Target, the N-terminal domain-containing DjlA co-chaperone protein from Oceanospirillaceae: MAFFSKVKEAAQQFKEAVTTEVSKFKNKEFLDGAMAICAWVAAADGDISSEEKSKMAGYVKQSDALKVFDQNKVIERFNYFAEKFEFDASIGKGEALQAIERAVEKNPSCSRILVQVGIAIGKADGDFDANEKKVISDVCIALGLTASEFDI

Starting nanobody (VHH): QVQLQESGGGLVQPGGSLRLSCAASGDGFSRYTIGWYRQAPGHQRELVAVKPRLGNPRYTESVKGRFTISRDNARKMVYLQMNSLKPEDTAVYYCNALLLALIGRELRVLNYWGQGTQVTVSS

Computed backbone of the complex, before any changes:
Amino acid sequence: MAFFSKVKEAAQQFKEAVTTEVSKFKNKEFLDGAMAICAWVAAADGDISSEEKSKMAGYVKQSDALKVFDQNKVIERFNYFAEKFEFDASIGKGEALQAIERAVEKNPSCSRILVQVGIAIGKADGDFDANEKKVISDVCIALGLTASEFDI
Amino acid sequence: QVQLQESGGGLVQPGGSLRLSCAASGDGFSRYTIGWYRQAPGHQRELVAVKPRLGNPRYTESVKGRFTISRDNARKMVYLQMNSLKPEDTAVYYCNALLLALIGRELRVLNYWGQGTQVTVSS
Repeated sequence: MAFFSKVKEAAQQFKEAVTTEVSKFKNKEFLDGAMAICAWVAAADGDISSEEKSKMAGYVKQSDALKVFDQNKVIERFNYFAEKFEFDASIGKGEALQAIERAVEKNPSCSRILVQVGIAIGKADGDFDANEKKVISDVCIALGLTASEFDI
Repeated sequence: QVQLQESGGGLVQPGGSLRLSCAASGDGFSRYTIGWYRQAPGHQRELVAVKPRLGNPRYTESVKGRFTISRDNARKMVYLQMNSLKPEDTAVYYCNALLLALIGRELRVLNYWGQGTQVTVSS
């Protein structure tokens, strides 16, 4: 009983810490970078189906980490990037990298939080697979971070 | 592609200082994450310092407060100022340039290394 309560409490405290850090970057560039990563994770196997897009949009809408933003805007930006990936994976990746770089250019200290948002969203369906981990690894490389700095 | 050449290594007494330089040539230097790594005999190459294109430099714990990485994109130069040197800092130091690039339709990791420069801190 106490052990399982501590595990649930630790998971909640992690979500609260990520939410607090995200609120420090309440701006459109950060939102775009975060939504671009979420869309990229949704398209981790190189494609995104209408079902995967709808599933990930549901996770994004319910994310405690993103509740500092207007939820309609969050879904709008997620769908923008998801549609780019759906149209062409290489175009989606190019636009996502640009959005991530703009967010870090605006606020260089947000690079770690962008990665943590992607990890949190990738774990939302209970399975953080190798393709999703590769997306996070690529984002880390783009930001000059190392995947080993994170619990993945 | 980027080519890297280190200089500034040498022999120094404990407590001394050295400044390593890395001259880069080729296109796109300003887009790369730049780093310094070191390798002592019998050890794996380890990160010393990294400077992303955007963001703050990061250092391995053993050099924090003693080493400073900097970059000059206009001159295509990377520097490592090493102060309060210790015998444990003895190693070959390598300059590194790393970029995730979308080439054609594929993401590729572009990863370039210099030839290395020897730093020896003799007790």

The site was a largely helical patch of the target, including the acidic E101 and E105, the nonpolar I141 and A142, and loops around D88, P108 and G144. Numbering is sequential along each chain and follows no antibody scheme. All structures and binding outcomes here were predicted by computation, and none was measured.

At the start, the binder's T33 (CDR1) and P52 (CDR2) lay against target G144. Also in CDR2, R53 formed a salt bridge with E101, L54 rested on E101, V104 and E105, and R58 reached the G144 backbone, L145 and E149. In CDR3, L98 and L100 covered the area around I141, R105 paired with D88, and L107 leaned on W40 and K93.

Round 1 tried R53->W and R105->Y, and ranked far worse than the starting design. The variant could not be placed reliably on the target. The binder's arginines had formed salt bridges with target E101 and D88, which neutral aromatic rings cannot replace, though either loss might have been enough.

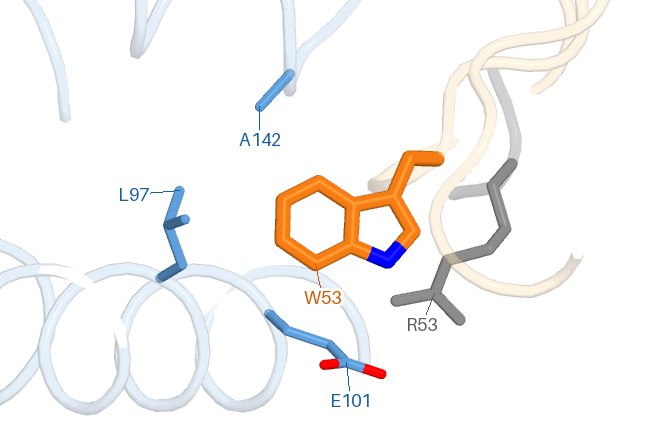
R53->W near target L97, E101 and A142, with the old side chain gray, the new one orange and target residues blue. Throughout, dashed lines are the polar contacts of just the one model drawn; a bond that most other predictions lack is treated as absent in the text.

Round 2 combined P57->E in CDR2 with L98->K in CDR3 and scored above the start, becoming the best design so far. Binder position 57 had no stable contact before or after. K98 lay against target I141 as leucine had, plausibly using its hydrocarbon stem. Elsewhere, binder R105 settled against S90 while P52 eased away from G144. These contacts do not show which mutation helped.

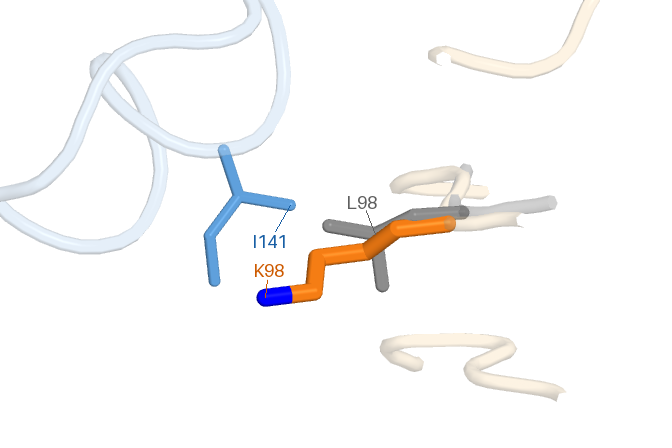
L98->K beside target I141.

In round 3, L107->R alone scored far below the best design so far. The binder's leucine had rested on target W40 and K93, and with arginine no dependable pose emerged. A long, positive side chain may fit poorly so near the target's lysine.

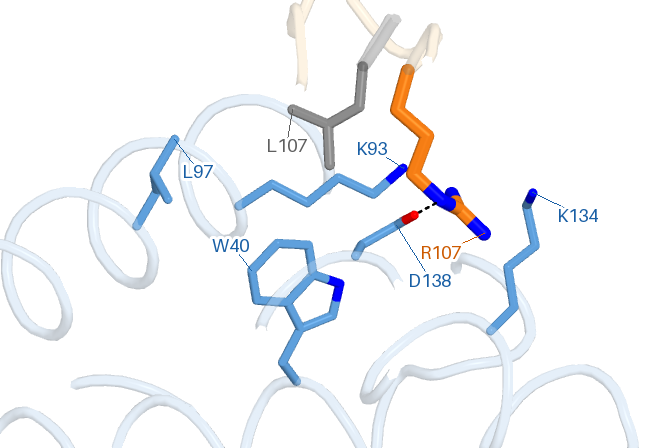
L107->R among target W40, K93, L97, K134 and D138.

Round 4 paired T33->L with R105->K and ranked far worse, leaving the binding mode uncertain. Leucine added bulk and removed a hydroxyl where binder T33 met target G144. Lysine kept the charge at 105 but lacks the broad hydrogen-bonding head of arginine, which had engaged target D88 and S90. Either change could have been responsible.

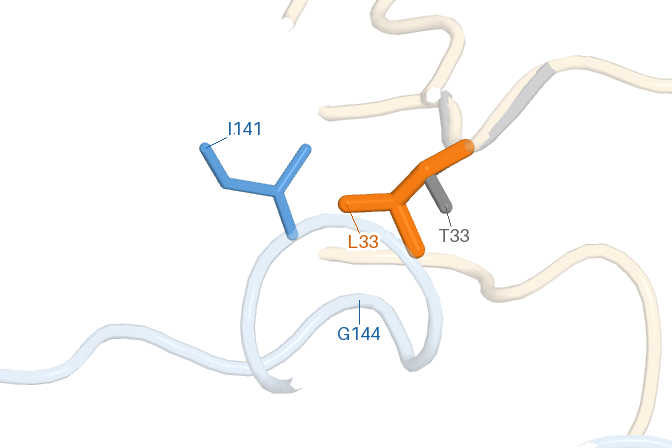
T33->L, laid onto the earlier design's pose, near target I141 and G144.

With P52->I and R105->I, round 5 fell far below the best design so far. No convincing complex was predicted. Binder P52 had only grazed target L143 and G144, but its ring may have helped shape CDR2. Isoleucine at 105 could supply neither the salt bridge to D88 nor the side-chain hydrogen bonding of arginine.

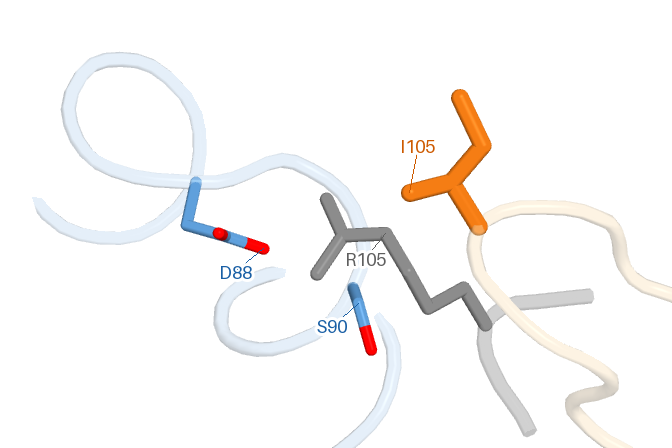
R105->I near target D88 and S90.

Round 6 made the single mutation L54->D, which ranked far worse. The binder's leucine had covered target E101, V104 and E105, and the aspartate variant had no trustworthy pose. A short, negative side chain between those glutamates would probably be repelled, while also leaving V104 uncovered.

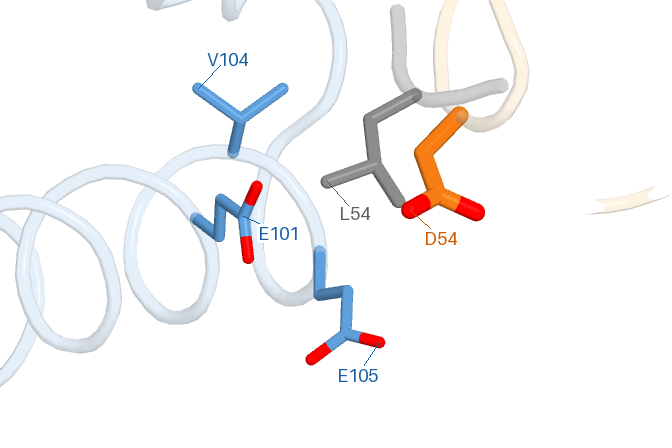
L54->D, laid onto the earlier design's pose, near target E101, V104 and E105.

N56->F, in round 7, scored about level with the best design so far and was not kept. The asparagine in binder CDR2 had just brushed target P108 and S109, whereas phenylalanine sat against both. The closer contact brought no evident gain.

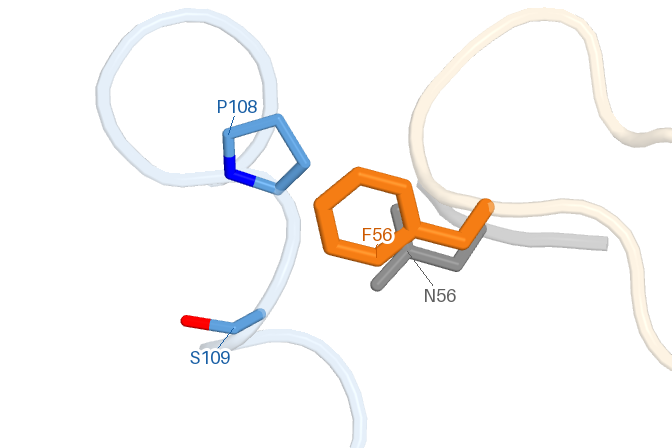
N56->F beside target P108 and S109.

Round 8 introduced P52->R and G55->S, and the pair ranked far worse. Both CDR2 residues had made only glancing contact, G55 with target V104 and P108, yet the variant could not be positioned with confidence. Proline restricts a backbone and glycine permits unusual turns, so an altered loop shape is one possible cause.

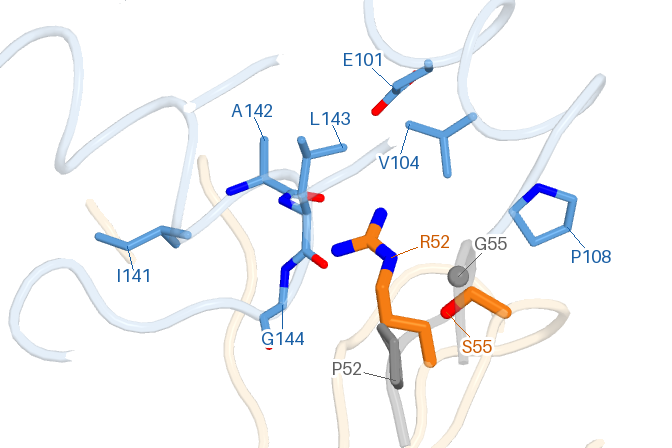
P52->R and G55->S, laid onto the earlier design's pose, near target V104, P108, L143 and G144.

Round 9 tested N56->L, which scored above the best design so far and took its place. Leucine turned the binder's faint contact with target P108 and S109 into close packing, a natural match for a nonpolar proline ring. Phenylalanine had reached the same residues without benefit, so leucine's smaller, branched shape may have suited the spot better.

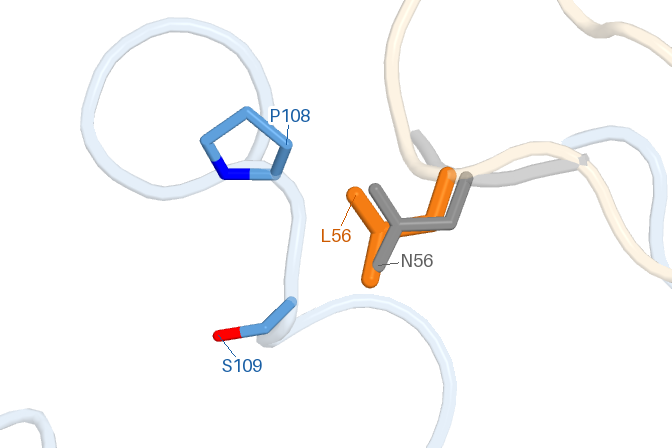
N56->L beside target P108 and S109.

In round 10, G55->W with R105->L ranked far worse, and the prediction gave no reliable arrangement. Tryptophan put a large ring where the binder's glycine had skimmed target V104, P108 and S111. Leucine removed the charge that paired with D88. The effects could not be separated.

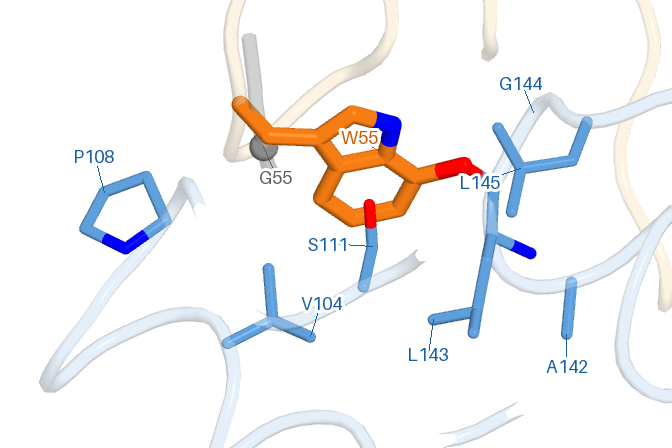
G55->W near target V104, P108, S111 and the stretch from A142 to L145.

Round 11 brought G55->A and K98->S, scoring far below the best design so far. Again the pose was unresolved. Alanine adds only a methyl group but limits the turns open to the binder's backbone, and serine was probably too short to cover target I141 as K98 had.

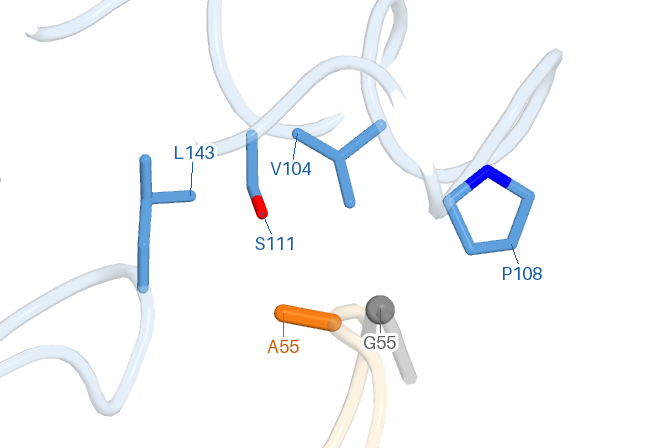
G55->A near target V104, P108, S111 and L143.

L54->T and R58->Y together ranked far worse in round 12. This variant kept a pose, with a thinner interface. Binder T54 retained target E105 but lost E101 and V104. Y58 merely brushed R112, giving up arginine's hydrogen bond to the G144 backbone, its contact with L145 and its salt bridge to E149. Binder R53 gained a salt bridge with E105, but R105 left S90 and V109 left I141.

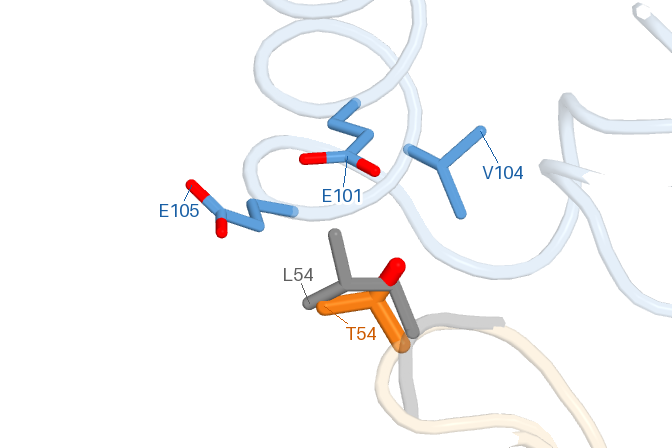
L54->T beside target E101, V104 and E105.

Round 13 joined T33->N with L99->R and ranked better, so both were carried forward. Binder N33 stayed against target G144 and added hydrogen bonds to the backbone of I141 and A142. Its amide can donate to carbonyls left exposed at the end of a helix. Position 99 in CDR3 hardly reached I141 with either side chain, which made N33 the likelier source of the gain, although it was not tested alone.

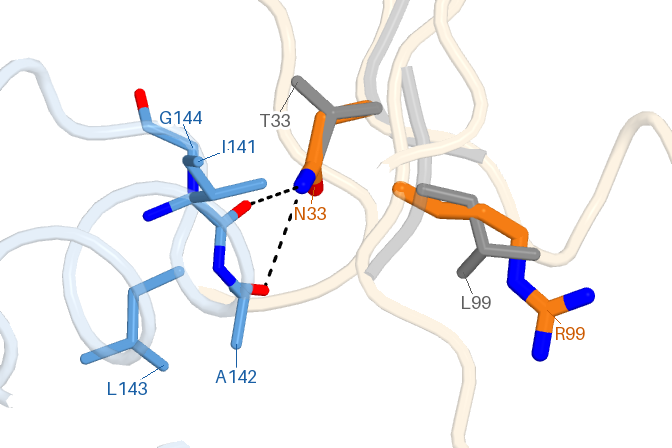
T33->N and L99->R near target I141, A142, L143 and G144.

For round 14, N33->D and V50->I scored below the best design so far. Binder D33 hydrogen-bonded to the backbone of target G144 but lost the bonds to I141 and A142, consistent with a carboxylate being unable to donate to carbonyls. I50 in CDR2 pressed closer to G144 than valine had, without rescuing the pair.

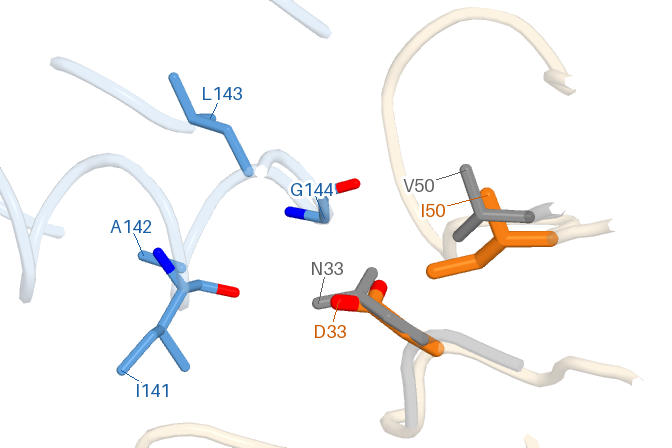
N33->D and V50->I near target I141, A142, L143 and G144.

Round 15 tried G55->V with L102->W and ranked worse. Both larger binder residues gained contact, V55 with target P108 and W102, in CDR3, with S90 and K93, and P52, R105 and L107 also picked up contacts. However, L56 came off P108 and S109, and N33 lost its bond to A142. Position 55 could evidently hold a side chain in a predicted complex, but valine may have displaced its neighbour.

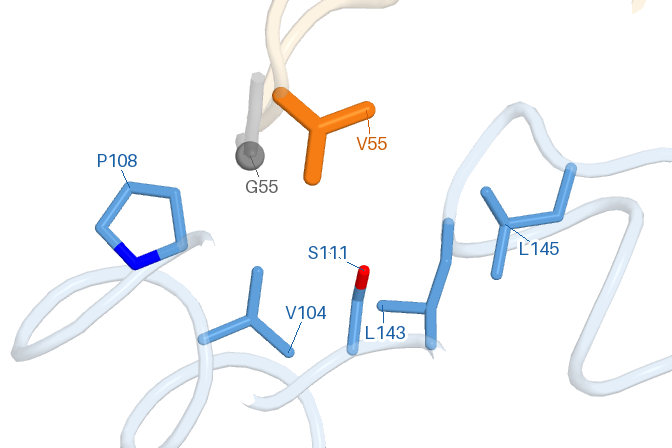
G55->V near target V104, P108, S111, L143 and L145.

In round 16, N33->S and V50->A scored below the best design so far. Binder S33 only grazed target G144, apparently too short to make asparagine's backbone hydrogen bonds, and A50 had no stable contact. P52 moved back against G144, but this did not offset the losses.

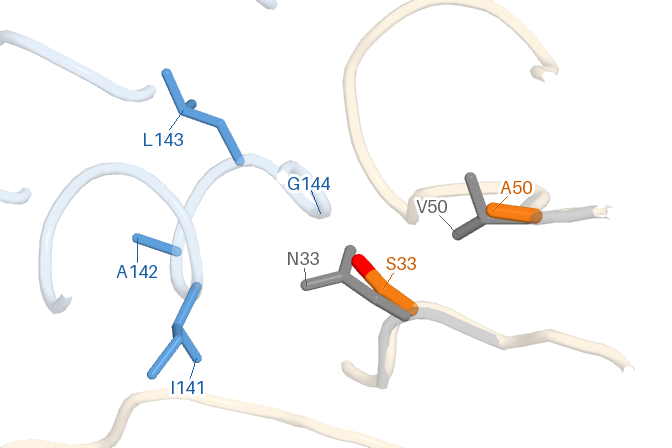
N33->S and V50->A near target I141, A142, L143 and G144.

Round 17 combined L54->F and L107->S, ranked better and became the best design so far. Binder F54 covered the same target residues as leucine, E101, V104 and E105. S107 traded contact with W40 and K93 for a hydrogen bond to D138, a good partner for a hydroxyl. Binder L102 now lay on K93 and L97, and L56 formed a backbone hydrogen bond with P108, while R105 let go of S90. The smaller residue at 107 may have let CDR3 resettle, but neither mutation was isolated.

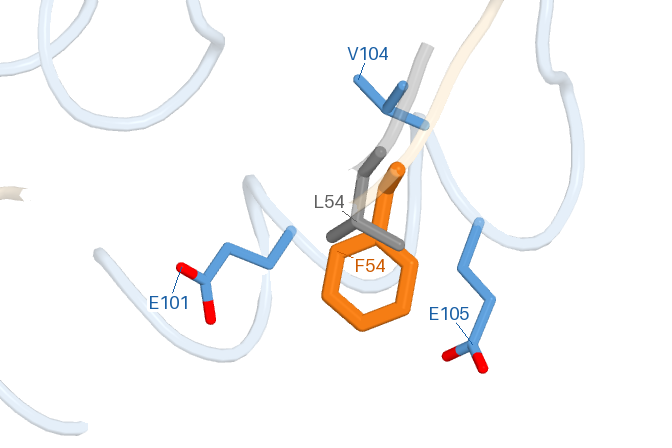
L54->F beside target E101, V104 and E105.

Round 18 made F54->L and R58->S, scored about the same as the best design so far, and was not adopted. Leucine kept the same target partners as phenylalanine. Binder S58 lost the contacts with G144 and L145, but also removed a positive charge close to target R112, so the effects may have cancelled. Binder V50 closed on G144, and L56 lost its backbone bond to P108. The tie suggested that neither F54 nor R58 was indispensable.

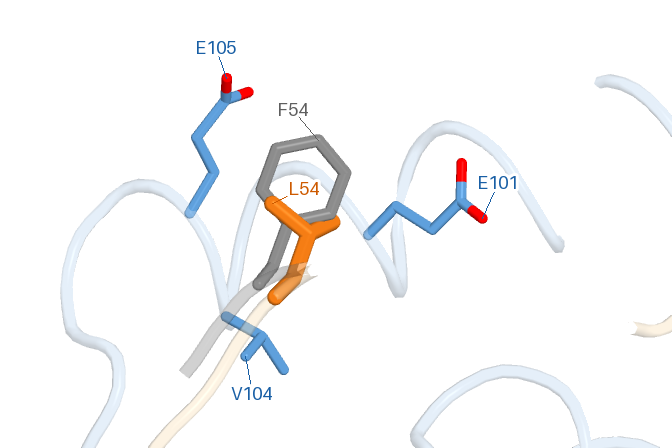
F54->L beside target E101, V104 and E105.

The best design overall came from round 17 and ranked far better than the start, with a confidently predicted interface. It carried T33->N, L54->F, N56->L, P57->E, L98->K, L99->R and L107->S.

Final sequence: QVQLQESGGGLVQPGGSLRLSCAASGDGFSRYNIGWYRQAPGHQRELVAVKPRFGLERYTESVKGRFTISRDNARKMVYLQMNSLKPEDTAVYYCNAKRLALIGRESRVLNYWGQGTQVTVSS

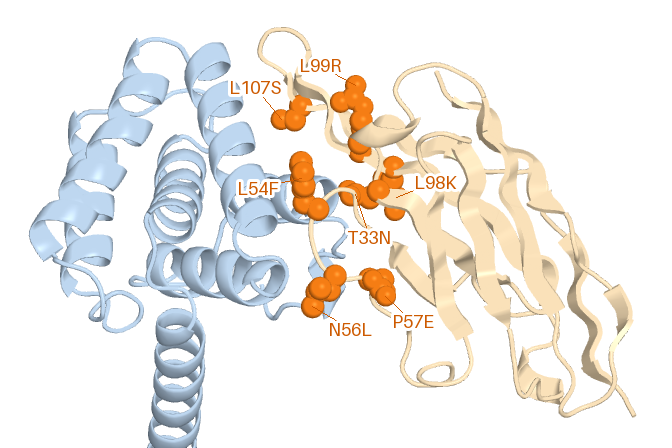
The final complex, with the target pale blue, the binder pale orange and side chains that differ from the start as orange spheres.

Against this target, the predictions favor a binder with a neutral hydrogen-bond donor at 33, where asparagine reached the backbone of target I141 and A142. They favor leucine or phenylalanine at binder 54, over E101, V104 and E105, and leucine at 56, against P108 and S109. In CDR3, the favored design had a long side chain at 98 which, with V109, covered target I141. Its L100 and L102 lay around target L97, and a small hydroxyl at 107 faced D138.

The predictions also favor keeping binder R53 opposite target E101 and R105 opposite D88, with R105 additionally bonding to the backbone of G46 and K93. Every variant that replaced either arginine lost its pose, though always alongside another mutation. The same caveat applies to keeping P52 and G55, whose replacements all ranked worse. Position 58 appeared more negotiable. The clearest things to avoid are a negative charge at binder 54 and arginine at 107, each of which undid the predicted complex alone. Pairs that put leucine, aspartate or serine at 33 also fared poorly, and added bulk did not reliably help even when it made new contacts.